Biochemist: The target is a UPF0149 family protein from Candidatus Thiosymbion oneisti: MQASDFCTHYHELNERLAVSALGPSAAEAHGILCAMLCTGEPQAAESWIAELLADAAADRSTADPSTWACQRSLQDLAARTRTGIADPYLGFTPLLPEDSAPLAERAVALYDWSRGFLYGLGLAGMDVSQFSGPVREVCDDFAAITHLDLKDLDDSEENEQALTELTEFVRVAVMLVYEEQCPVAGVGR

Our starting design is a 64-residue minibinder: SVRERFDEVEAEFEELGEAGHMTDAQLESIKGAIAALKRASDRLGERISDEFLEFLERIVERLR

Folding the sequences together gives this model.
């Protein structure tokens, strides 16, 4: 799967998520999904969709075109994400605005993604204090991302490089968490 | 050093690519990730860098 295909759909999904009672950005929604996939539960994607769309998905998916379109987009994203997060060639990519988007937008999206991941662990009933050393440290780093002050972030080359490095960190860190939490599922792909 | 360890794991992936275990596009993606982690290694700290290196080594073993 090409990273550009993933990025091409960011703003469309972001708009479609307006039907969600939670009101997440596309990045936040994707972070929640990734955390729930890391639990290894077979119904993680279904639970994620139900959380985002709540009663609308359960009751009216065929009767409400906007909700149905959102549900289909979420299903497609979950399928691609499941494939990527288990990819032995490090194929996972967080759903973020494309690289040509303004730096501030991409930074806020990474912030949103990280917050979504931590929220998703909470939804799954995961207690971060019980995680192994590597997983706990990754979660602490994601929490640090959610404490960054993005208010006055300028477009300097240093900030572009820092965001690129942080994005690559998140990408590989998610795959590390998945492997640590789901070793049988990772092997069994 | 930490940077040297990232160089060593990158070389292991290059050997796998030469042996036909992955496409050129897959290898370049992996090398891009390693390069970014290597550049960030001073900021990540030694403990976190060790975690990533151990993860990457497990991937190398899985791909052999």

How does it sit?

Structural biologist: Its second and third helices lie against a helical face of the target. Binder L37, F52 and F55 gather around target V172, while binder M22, Q26, I30 and L63 meet the target loop spanning P88, Y89 and L90. Binder arginines pair with target E137, E165, E179 and E180. The structures, and every judgment of whether binding rises, falls or holds, are computed rather than measured.

Biochemist: Binder A33, in helix 2, only grazes target E168, R171 and V172. Give a verdict on A33->M: is predicted binding tighter, looser or the same?

Structural biologist: Much tighter. Methionine packs against target L90, R171 and V172, and binder I59 now reaches L90 too. The long, flexible side chain probably fills hydrophobic space that alanine leaves empty. This variant becomes the current lead.

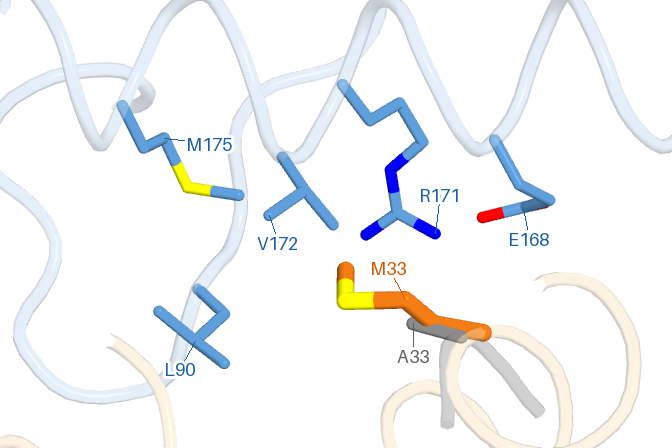
A33->M near target L90, R171 and V172, with the old side chain gray, the new one orange and target residues blue. In every panel, a dashed line is a polar contact in that particular model; the text counts only contacts that most of the models share.

Biochemist: Besides M33's contacts, binder L37 rests on target V172 and binder I59 on target L90. How does M33->D + L37->Q + I59->V affect recognition of the target?

Structural biologist: Predicted recognition suffers badly, and no reliable pose emerges. Putting a charge and an amide against a hydrophobic patch is plausibly costly, but I cannot separate the three mutations.

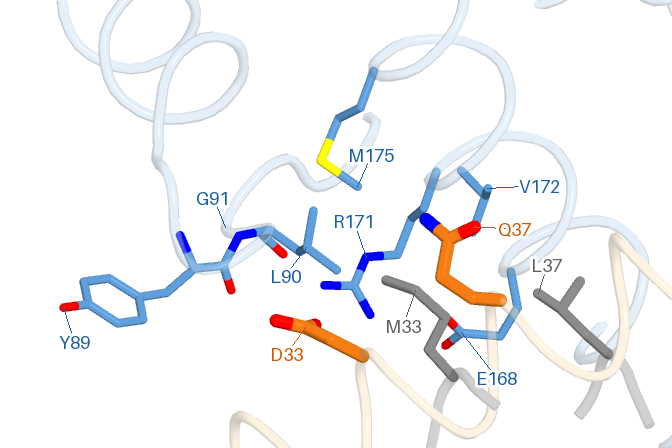
M33->D + L37->Q near target L90, R171 and V172, with the variant overlaid on the earlier design's pose.

Biochemist: Binder R43, late in helix 2, forms a salt bridge with target E165. Describe the change in predicted affinity from R43->L.

Structural biologist: It falls steeply, and the binder has no dependable placement. Leucine cannot pair with a carboxylate, so the lost charge is a likely cause. We keep arginine.

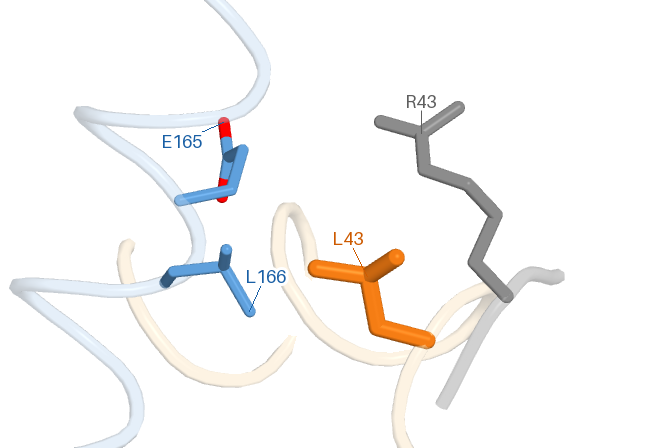
R43->L beside target E165 and L166.

Biochemist: Binder L44, in the loop after helix 2, leans on target F169. What does L44->Y do to affinity?

Structural biologist: It lowers predicted affinity sharply, so leucine stays. Tyrosine still touches F169, and the contacts don't explain the drop. The ring may simply fit this turn less well.

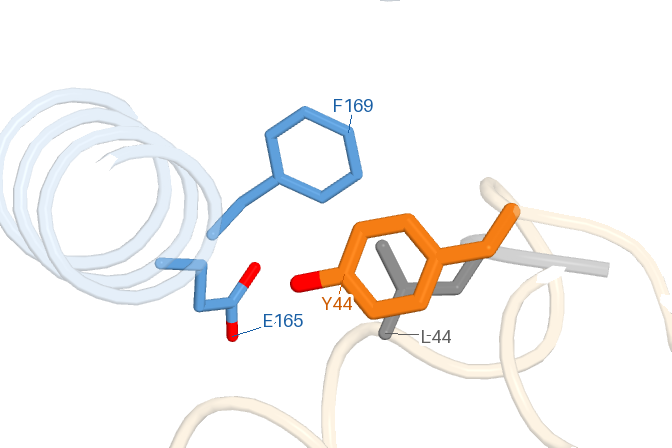
L44->Y beside target E165 and F169.

Biochemist: Binder Q26, early in helix 2, lies against target Y89. Tighter, looser or the same with Q26->Y?

Structural biologist: Far looser in the prediction, with no trustworthy pose. Aromatic rings can stack, but this one may be too bulky beside the target loop. The current lead stands.

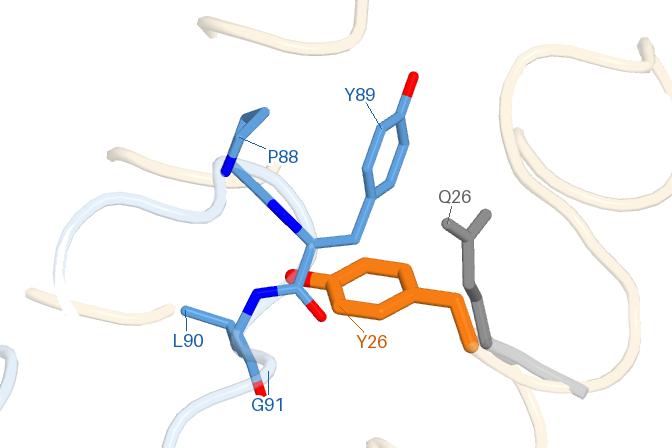
Q26->Y near target P88, Y89 and L90, with the variant superimposed on the earlier design's pose.

Biochemist: Binder A40 touches target E165, binder L44 meets target F169, and binder R58 pairs with target E179. Help me understand how A40->G + L44->K + R58->G affects recognition.

Structural biologist: Modelled recognition suffers severely, and the binder's position is uncertain. Glycines tend to destabilize helices, lysine is a less hydrophobic partner for F169, and arginine's charge is gone. Any of these could contribute, and none is kept.

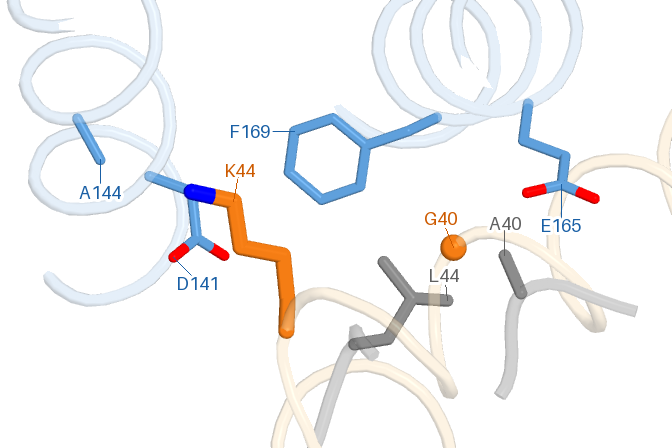
A40->G + L44->K near target E165 and F169, with the variant placed on the earlier design's pose.

Biochemist: Back to binder M33, which sits against target L90, R171 and V172. How does predicted affinity change with M33->H?

Structural biologist: It falls a long way. Histidine hydrogen-bonds to target E168 and R171 but gives up L90 and V172, and binder S29 loses its hydrogen bond to R171. The new polar contacts apparently cannot replace hydrophobic packing, so methionine remains.

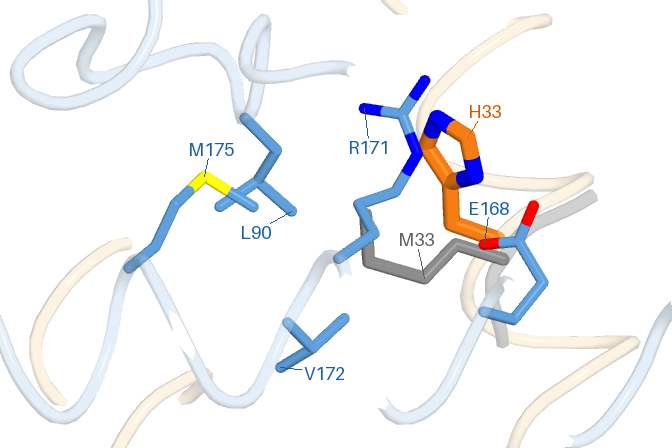
M33->H among target L90, E168, R171 and V172.

Biochemist: Binder F55, in helix 3, spans target L90, V172, M175, L176 and E179. What does F55->L do to affinity?

Structural biologist: Predicted affinity drops greatly. Leucine keeps M175, L176 and E179 but no longer reaches L90 or V172, and binder E51 ends up near the like charge of target E180. The ring's reach seems to matter, and we retain it.

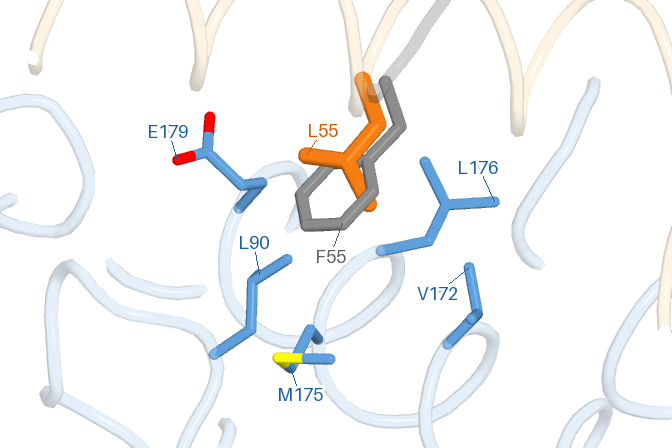
F55->L among target L90, V172, M175, L176 and E179.

Biochemist: Binder M22 touches target Y89, and binder A40 touches target E165. Binder E51 rests on target P134, close to the similarly charged E137. Your verdict on M22->I + A40->L + E51->A?

Structural biologist: Tighter, as modelled. I22 keeps Y89, L40 adds target F169, and A51 keeps P134 without the repulsion. Binder I48 also gains target V138 and F169, though binder H21 loses a backbone hydrogen bond to Y89. Extra packing and charge relief could both help, but no mutation is isolated. All three enter the current lead.

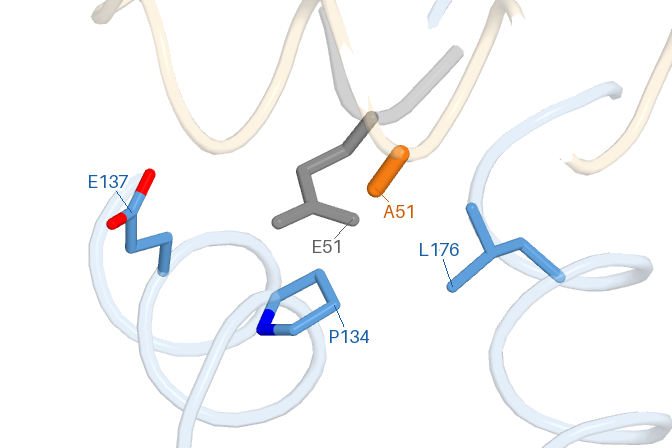
E51->A near target P134, E137 and L176.

Biochemist: Binder I48, in helix 3, contacts target E137, V138 and F169, with a backbone hydrogen bond to E137. I wonder how I48->L affects recognition.

Structural biologist: Predicted recognition improves. Leucine lies against target P134, E137 and V138, giving up F169 and the hydrogen bond, while binder A51 gains target L176. Its different branching may seat the helix better. This is now the current lead.

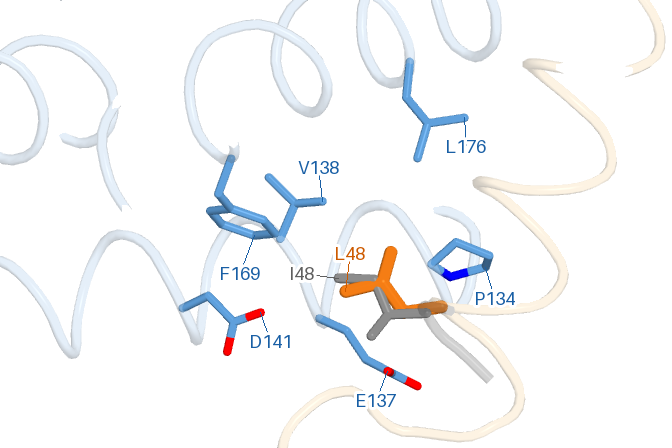
I48->L near target P134, E137, V138 and F169.

Biochemist: Binder R39 and R62 form salt bridges with target E165 and E179 respectively, and L48 sits as you describe. What change in predicted affinity follows R39->E + L48->I + R62->A?

Structural biologist: A large fall, with no convincing pose. The variant reverses the previous gain, removes both arginines and puts a negative charge near E165. The electrostatics probably contribute, though I cannot apportion the loss. The current lead is unchanged.

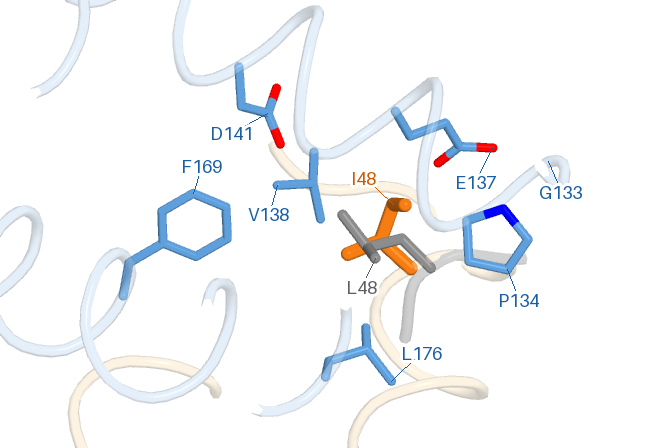
L48->I near target P134, E137 and V138, with the variant overlaid on the earlier design's pose.

Biochemist: Binder G32 brushes target E168, while binder L44 and R58 still meet target F169 and E179. What does G32->A + L44->F + R58->Y do to affinity?

Structural biologist: It lowers it, according to the prediction. A32 remains marginal, F44 keeps F169, and Y58 touches E179 without a salt bridge. Binder R47 also loses target G133 and P134, and binder L48 loses V138. The missing charge pair or a shifted helix 3 could be responsible. None of these carries forward.

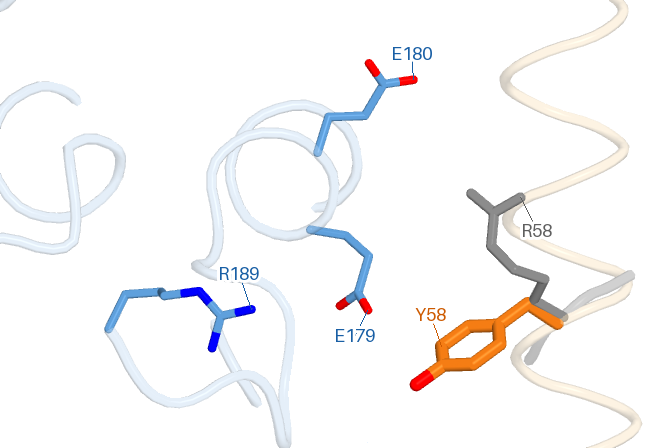
R58->Y near target E179, E180 and R189.

Biochemist: Binder L37, midway along helix 2, packs against target V172. Is binding tighter, looser or the same with L37->A?

Structural biologist: It is expected to be much looser. Alanine makes no lasting contact with the target, probably leaving a gap over V172. Binder L48 picks up target F169, evidently without compensating. Leucine stays.

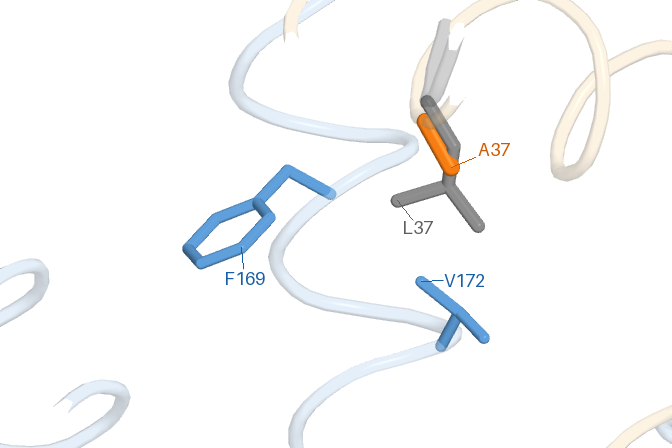
L37->A beside target F169 and V172.

Biochemist: Binder I30 and I59 both touch target L90, and binder R58 pairs with target E179. How does recognition fare with I30->D + R58->Q + I59->Y?

Structural biologist: It suffers heavily in the model. Y59 reaches target Y89 as well as L90, but D30 hardly meets L90 and Q58 has no stable contact. Binder M33 loses target R171 and M175, and S29 loses its hydrogen bond. A charge beside L90, the missing salt bridge or crowding by tyrosine might each matter. We keep the current lead.

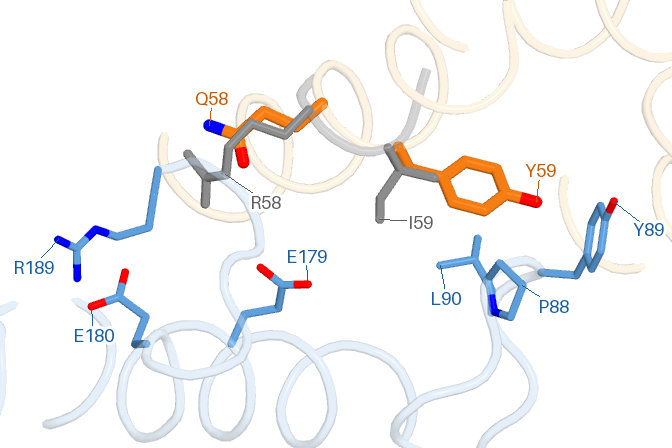
R58->Q + I59->Y near target Y89, L90 and E179.

Biochemist: Binder Q26 touches target Y89, binder M33 covers target L90, R171, V172 and M175, and binder R62 pairs with target E179. Describe predicted affinity after Q26->L + M33->P + R62->E.

Structural biologist: It falls drastically, and no credible pose remains. Proline would likely disrupt helix 2, and glutamate could repel E179, while the effect of L26 is unresolved. The variant is set aside.

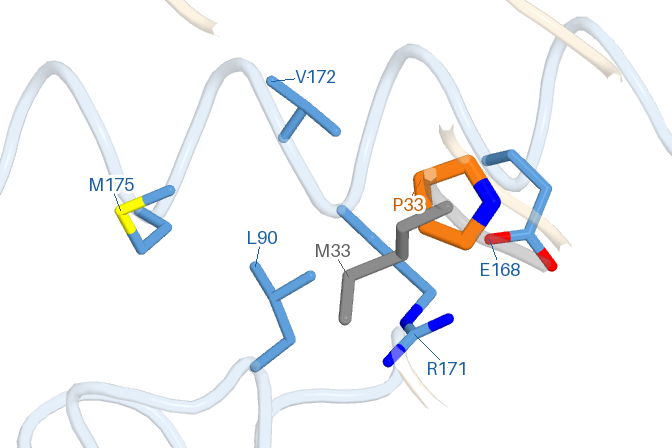
M33->P among target L90, R171, V172 and M175.

Biochemist: Which design comes out best overall?

Structural biologist: The one carrying M22->I + A33->M + A40->L + I48->L + E51->A. It is predicted to bind far better than the start, and its modelled interface is confident. Its sequence is: SVRERFDEVEAEFEELGEAGHITDAQLESIKGMIAALKRLSDRLGERLSDAFLEFLERIVERLR

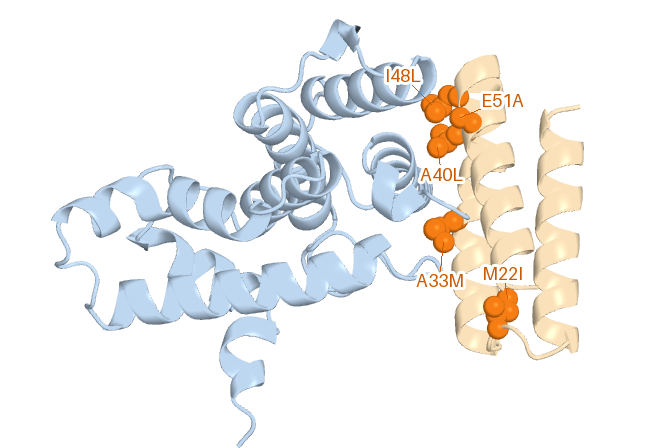
The whole final complex, with the target pale blue, the binder pale orange and side chains that differ from the start as orange spheres.

Biochemist: So what does this target want from a binder?

Structural biologist: The predictions favor a well-filled hydrophobic center over target L90, V172, M175 and L176. That means methionine at binder position 33, leucine at 37 and phenylalanine at 55, flanked by binder I30, F52 and I59. They prefer leucine to isoleucine at binder 48, against target P134 and V138, and leucine to tyrosine at binder 44, against target F169. Binder I22, L40 and A51 are favored as a set.

At the acidic rim they favor positive charge, with binder R39 and R43 toward target E165, and binder R58 and R62 toward target E179, although only R43 is tested alone. They argue against shrinking the central side chains or making them polar, and against tyrosine at binder 26. On weaker evidence from combined mutations, they also discourage acids facing the target's glutamates, and new glycines or prolines within the helices.